# Designing a minibinder against SixA

Target, the phosphohistidine phosphatase SixA from an unclassified Elusimicrobiota bacterium: MHQNRQNARHGPDQGYDLVFLRHGHALSTGEAGVLRDCDRPLSERGAAQARKTAIRLKQAGFLPELIIASPFSRAATTADIAAEIFPGARRLGSAALSDGDAAGVLKLLAGAALRPGAGLLLVGHQPLLGFLAGRVMIREAFPLAPAGFVRINTNSDGFAPDPAATLTEFYTPAGNIF

Starting binder, 77 residues: MKEVVFLEDFSFEELAEAFMEWYFLLYGEEDDESEEEQKERIKRTLERIKRSFKSEEEFKKLLRRFIQILQRVREQQ

Modelled complex:
Amino acid sequence: MHQNRQNARHGPDQGYDLVFLRHGHALSTGEAGVLRDCDRPLSERGAAQARKTAIRLKQAGFLPELIIASPFSRAATTADIAAEIFPGARRLGSAALSDGDAAGVLKLLAGAALRPGAGLLLVGHQPLLGFLAGRVMIREAFPLAPAGFVRINTNSDGFAPDPAATLTEFYTPAGNIF
Amino acid sequence: MKEVVFLEDFSFEELAEAFMEWYFLLYGEEDDESEEEQKERIKRTLERIKRSFKSEEEFKKLLRRFIQILQRVREQQ
């Protein structure tokens, strides 16, 4: 009941609970008065949607052991919002998510030593997130919108292709375009 | 690559170009990048993802499917 994993209960051989979350809507460099793309902040709407998305995940029984985010402001802030909803999760930042570095993400996960059946939240950018999820799901593709996510159950802690992987939810916030 | 193209015979380089064109048509309006900057970033990303697959043929299957999905989503808008 006060164990973090009650809603993520898995029997023997049940898989990991993965969420691939695209950052919320962000202001452009011009709107925000910043010089670099990586400094673009979440808009008010983007922050509100990120919070609603994290609450949706919590209500659906998602419980991440680990949140990994791109260091770009919009992704880091989306992850901060999620961490308010999931305060027990470990936090990591990785430039692999902002650089499109799939091998770097896989290496980071290998070093994280996730428990069997752990929940994992990745916060980042397209197209990398869509490809990582699609790699696991084999023959699927996921065009994520801002603050949208795909949630997958898999037996693989390394995002390896898994013919038994299942799609738990593919969510697009209302009114968002890709 | 705005028109329907027979993708099964495409090399990785041809698929990457098709993906970049359809990706820009769908996502470019949200990213604060020039077309050239976005395409270069996407090309680097595709090359890095390809290396995480057991074979180039497995990656090309996923890439073709992603292109088809992007085309379908764009046509519905």

The site combines a hydrophobic patch around the target's Pro127, Phe131 and Pro143 with a polar flank around Arg22 and Arg40. The binder covers it with three helices.

All structures and effects on binding here are computed predictions, not measurements. Each mutant is compared with the reference, the best design so far.

## Leu26→Ile/Glu30→Leu/Arg48→Gln

Problem: What happens with Leu26→Ile/Glu30→Leu in the binder's first helix and Arg48→Gln in its second?

Solution: The modelled interface deteriorates sharply, and no reliable pose emerges. In the reference, Leu26 rests on the target's Phe178, Glu30 forms a salt bridge with Arg22, and Arg48 hydrogen-bonds to Asp99's backbone. Removing those charged partners is plausibly costly, but the mutations cannot be separated here.

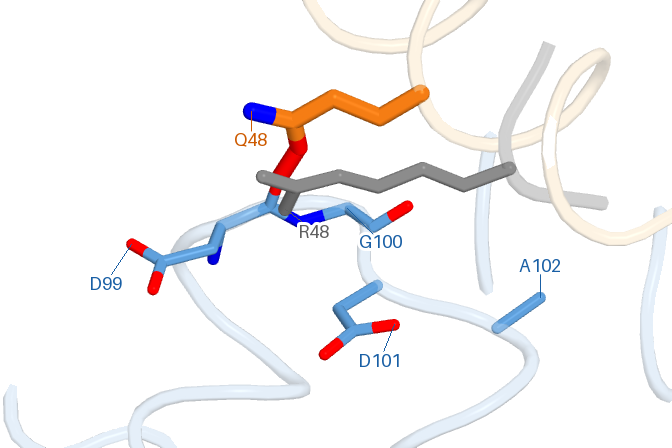
Arg48→Gln near the target's Asp99 and Asp101, with the old side chain gray, the new one orange and target residues blue. The close-ups each come from a single predicted structure, whose polar contacts are dashed; the text follows the consensus of the predictions, so the two can differ.

## Leu26→Ile

Problem: How does Leu26→Ile fare alone?

Solution: The modelled interface improves, and this mutant becomes the reference. Isoleucine still meets the target's Phe178, where its branched shape may fit better. Elsewhere, the binder's Lys61 is no longer near the like-charged Arg139, though its Asp31 approaches the target's Asp37. The previous loss therefore seems to require the other mutations.

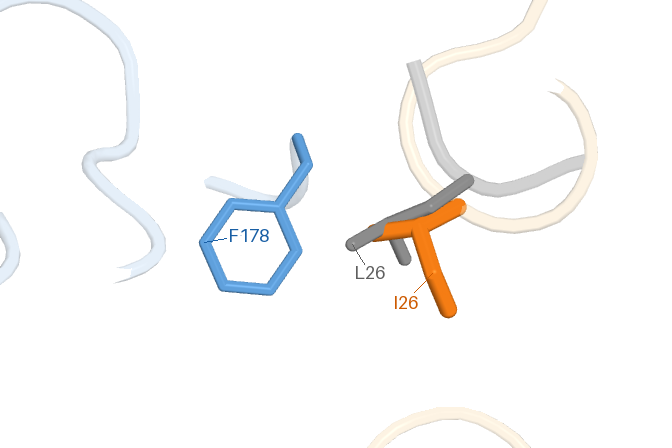
Leu26→Ile beside the target's Phe178.

## Glu33→Gln

Problem: Does Glu33→Gln, which neutralizes a charge in the binder's first loop, matter?

Solution: The modelled interface holds level, and the reference stays. Neither side chain touches the target consistently. Neighboring Asp32 stops packing against the target's Thr29, at no evident cost.

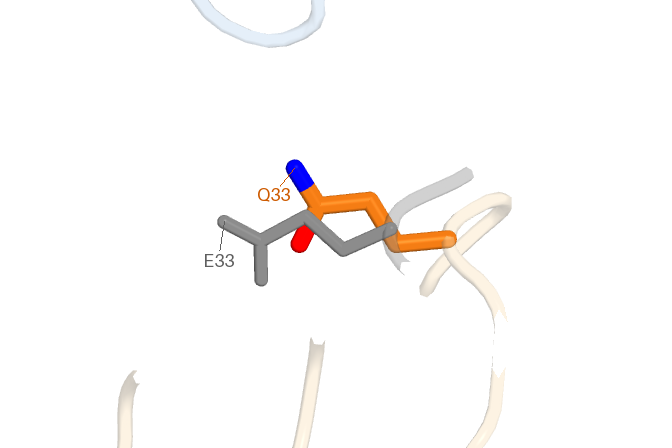
Glu33→Gln, with no target residue close enough to draw.

## Ser52→Tyr

Problem: What does Ser52→Tyr do at the end of the second helix?

Solution: It makes the modelled interface deteriorate severely, leaving no trustworthy pose. Ser52 hydrogen-bonds through its backbone to the target's Arg135. Tyrosine has the same backbone, so crowding by its ring is a likelier explanation.

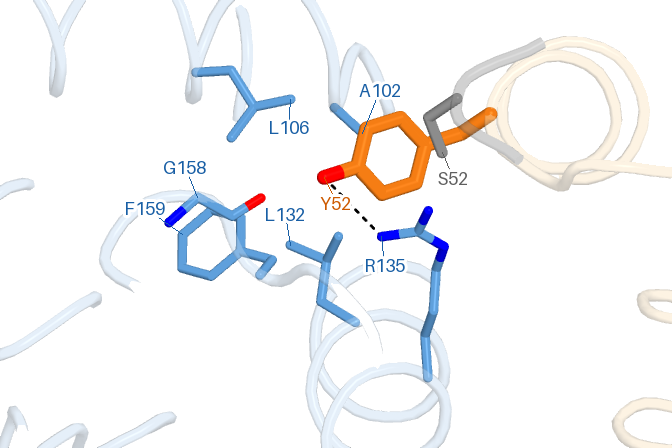
Ser52→Tyr near the target's Ala102, Leu106 and Arg135.

## Gln77→Met

Problem: Can Gln77→Met, at the binder's C-terminus, make a difference?

Solution: Yes, the modelled interface improves, and Met77 joins Ile26 in the reference. Neither glutamine nor methionine keeps a steady hold on the target, so the contacts do not explain the gain.

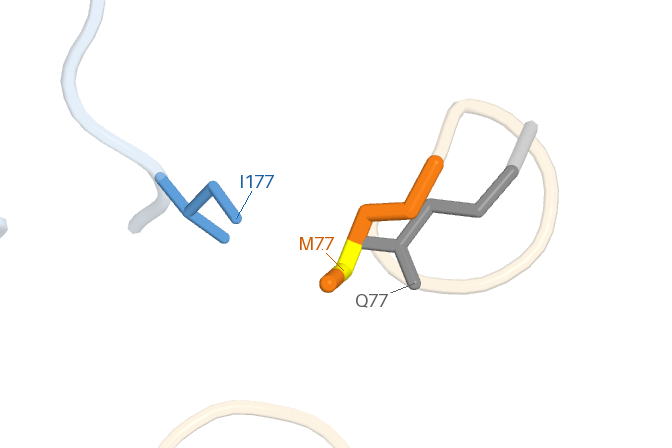
Gln77→Met near the target's Ile177.

## Phe19→Tyr/Ser52→Ala/Phe66→Tyr

Problem: What follows from Phe19→Tyr/Ser52→Ala/Phe66→Tyr, one mutation in each helix?

Solution: The modelled interface deteriorates greatly, with no dependable pose. In the reference, Ser52's backbone bonds to the target's Arg135, Phe19 covers Pro127 and Phe131, and Phe66 lies against Gly130, Phe131 and Ala141 through Pro143. Burying hydroxyls in this greasy patch may be unfavorable, although Ala52 could also contribute.

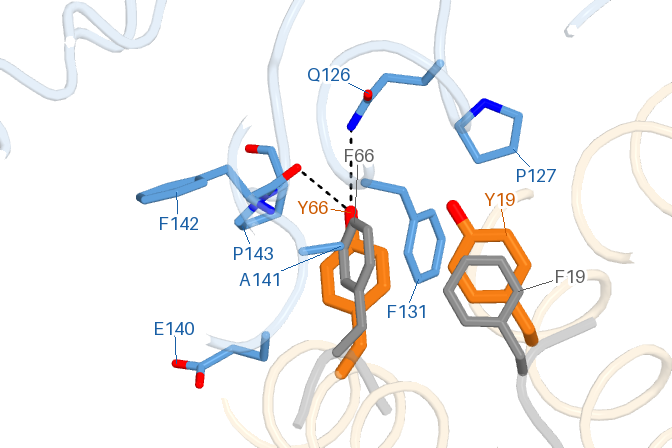
Phe66→Tyr and Phe19→Tyr around the target's Pro127, Phe131 and Pro143.

## Tyr23→Glu

Problem: How does the first helix respond to Tyr23→Glu?

Solution: The modelled interface deteriorates heavily. Tyr23 packs against the target's Gln126 and Pro127 and hydrogen-bonds to Gln126's backbone. Glutamate instead pairs with Arg22, and the binder shifts: its Phe19 leaves Phe131, and its Tyr27 loses a hydrogen bond to Gln126. The new salt bridge apparently cannot replace a ring that helps set the pose.

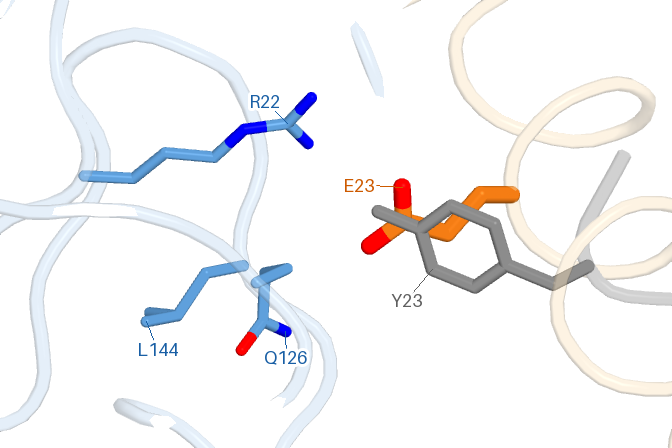
Tyr23→Glu near the target's Arg22, Gln126 and Leu144, with the old binder laid onto the new pose.

## Glu30→Asp/Leu62→Pro/Met77→Lys

Problem: What comes of Glu30→Asp/Leu62→Pro/Met77→Lys, in the first helix, third helix and tail?

Solution: A large deterioration of the modelled interface. Asp30 keeps the salt bridge to the target's Arg22, and Lys77, like methionine, has no lasting contact. Pro62 retains Phe131 but trades Gly134 for Arg135 and a backbone bond with Ala141. The pose moves, pulling the binder's Phe19 off Phe131 and its Tyr23 off Pro127. Proline disrupts helices, making it the leading suspect, though it is not tested alone.

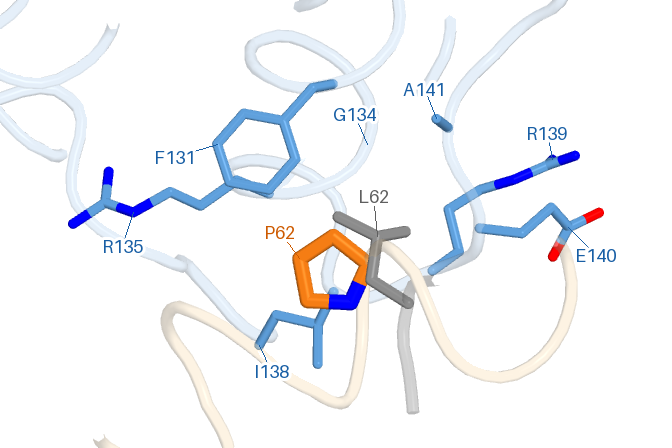
Leu62→Pro near the target's Phe131, Gly134, Arg135 and Ala141.

## Thr45→Ser

Problem: What is the effect of Thr45→Ser, which removes a methyl group from the second helix?

Solution: The modelled interface deteriorates steeply. Threonine sits against the target's Gly100 and Pro127, whereas serine only grazes them. The binder's Arg65 also loses its salt bridge to Glu140. The methyl probably fills a small gap, supporting close packing.

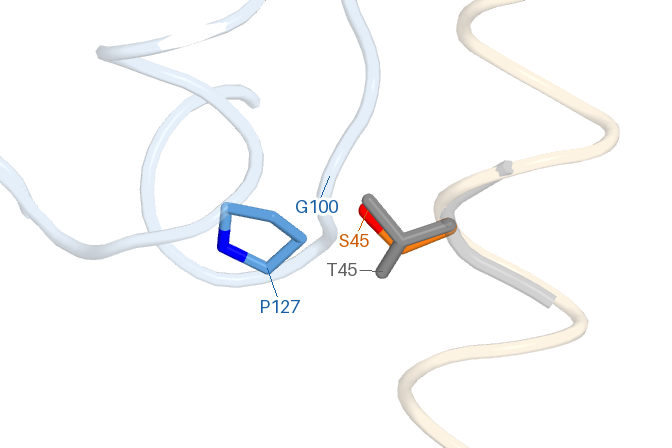
Thr45→Ser beside the target's Gly100 and Pro127.

## Phe19→Tyr/Phe66→Met/Leu70→Phe

Problem: How does Phe19→Tyr fare with Phe66→Met/Leu70→Phe in the third helix?

Solution: The modelled interface deteriorates markedly. Tyr19 still covers the target's Pro127 and Phe131, and Phe70 packs on Pro143, which leucine only brushed. However, Met66 misses Gly130, and the binder's Tyr27 and Arg65 lose their packing on Gln126 and salt bridge to Glu140, respectively. Flexible methionine may replace a flat ring poorly, but no mutation is isolated.

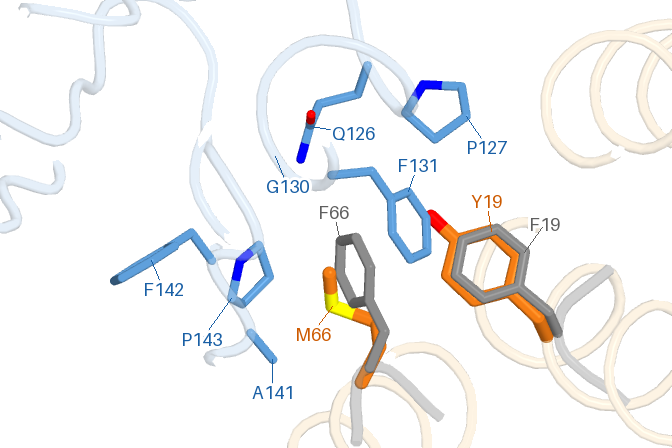
Phe66→Met and Phe19→Tyr around the target's Pro127, Gly130, Phe131 and Pro143.

## Phe19→Trp/Arg48→Lys/Leu63→Tyr

Problem: What happens across the three helices with Phe19→Trp/Arg48→Lys/Leu63→Tyr?

Solution: The modelled interface deteriorates drastically, and no credible pose remains. Phe19 and Leu63 both touch the target's Phe131, where larger rings may not fit. Lysine keeps Arg48's charge but may not reproduce its hold on Asp99's backbone and Asp101. Any of these could be responsible.

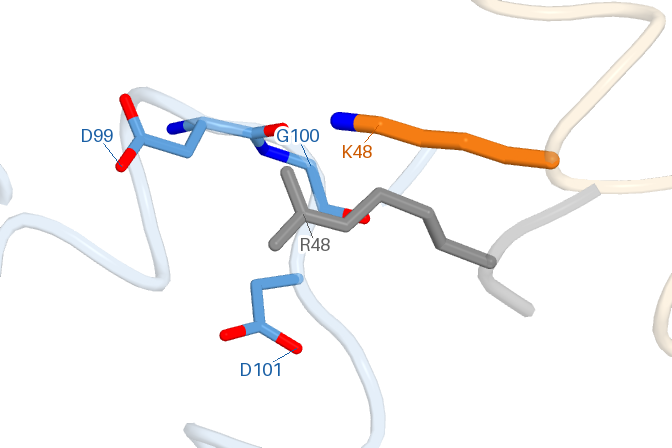
Arg48→Lys near the target's Asp99 and Asp101, with the mutant laid onto the earlier design's pose.

## Glu33→Gln, with Met77 present

Problem: Does Glu33→Gln behave differently now that the reference carries Met77?

Solution: No, the modelled interface is essentially unchanged. The loop residue again has no persistent partner. The binder's Glu30 gains packing on the target's Phe178, without evident benefit, and the reference stands.

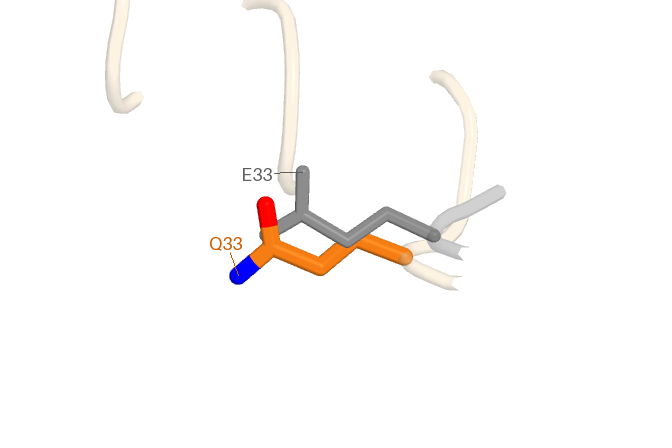
Glu33→Gln, with no target residue within drawing range.

## Glu30→Asp

Problem: What does Glu30→Asp do alone?

Solution: The modelled interface stays about the same, and Glu30 is retained. Aspartate preserves the salt bridge with the target's Arg22 but drops the backbone hydrogen bond to Arg40. Charge seems to matter more than length here, which points to Pro62 or Lys77 in the earlier loss.

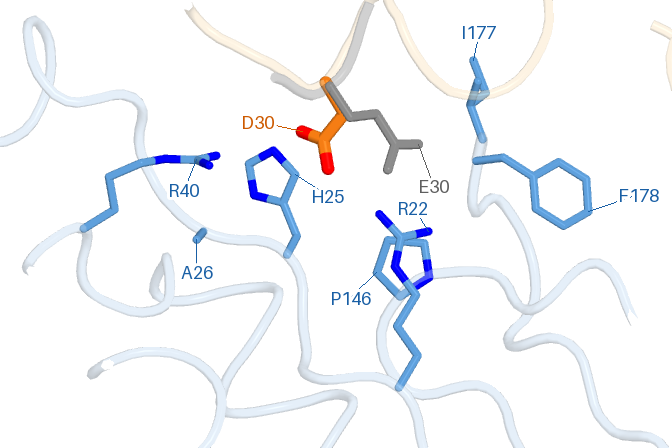
Glu30→Asp near the target's Arg22 and Arg40.

## Phe53→Leu

Problem: What is the result of Phe53→Leu, in the loop after the second helix?

Solution: Little changes for the modelled interface, so Phe53 stays. Leucine also packs against the target's Arg135, suggesting a ring is unnecessary. The binder's Ser52 exchanges its Arg135 bond for contacts with Ala102 and Ala103, perhaps offsetting packing lost at the target's Gly100 and Gly134.

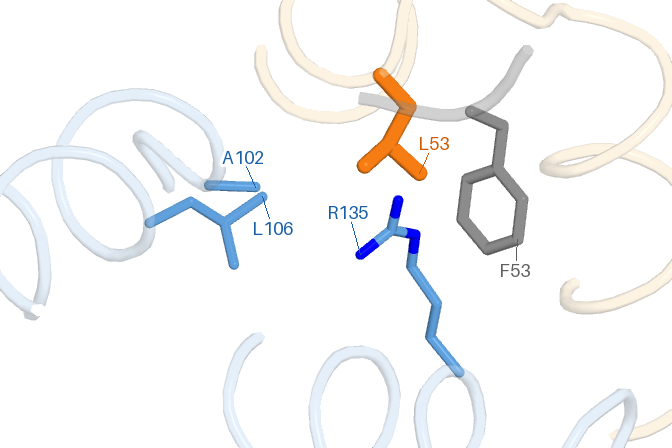
Phe53→Leu near the target's Ala102, Leu106 and Arg135.

## Asp31→Glu/Asp32→Asn/Glu33→Gln

Problem: How does Asp31→Glu/Asp32→Asn/Glu33→Gln fare, where the first helix runs into the loop?

Solution: The modelled interface improves, giving a new reference. Asp31 skims the target's Arg40, while Glu31 also lightly reaches Arg22, Asp37 and Gln126. Asn32 gives up aspartate's hydrogen bonds to Thr29 and rests on Ser28, and Gln33 has no steady partner. The binder's Arg41 gains a hydrogen bond to Gln126's backbone, and its Glu30 packs on Phe178. Reduced negative charge may help the loop settle. Gln33 alone is neutral, so the gain likely involves position 31, position 32 or the combination.

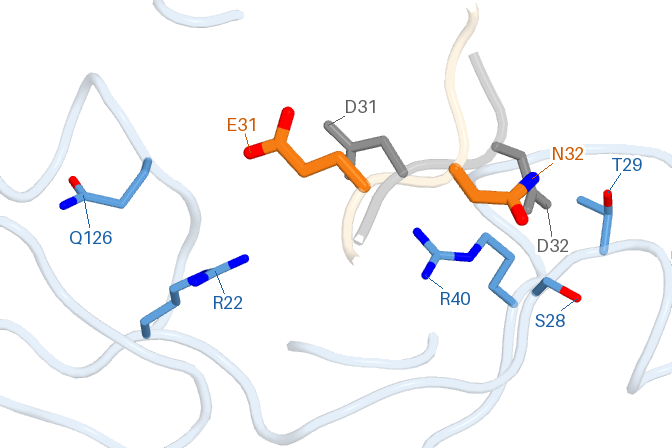
Asp32→Asn and Asp31→Glu near the target's Arg22, Ser28, Thr29 and Arg40.

## What the target wants

The best design carries Leu26→Ile/Asp31→Glu/Asp32→Asn/Glu33→Gln/Gln77→Met, and its modelled interface is confidently placed and greatly improved over the start.

Final binder: MKEVVFLEDFSFEELAEAFMEWYFLIYGEEENQSEEEQKERIKRTLERIKRSFKSEEEFKKLLRRFIQILQRVREQM

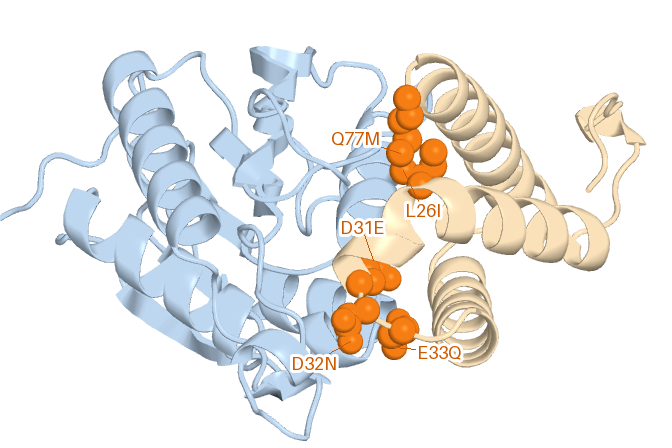
The final complex, with the target pale blue, the binder pale orange and side chains that differ from the start as orange spheres.

The predictions favor a close-fitting hydrophobic face around the target's Phe131, supplied by the binder's Phe19, Leu46, Ile49, Leu62, Leu63 and Phe66. They favor Tyr23's ring and Thr45's methyl against Pro127, Ile26 against Phe178, and either acid at position 30 facing Arg22. Arg48 at Asp99's backbone looks worth keeping, though it is never changed alone. Glu31, Asn32 and Gln33 are favored as a group and Met77 for unclear reasons, while position 53 accepts leucine or phenylalanine.

The predictions disfavor glutamate at 23, serine at 45 and tyrosine at 52. With less certainty, because these appear only in combinations, they also argue against proline in the third helix and larger or more polar rings around the target's Phe131.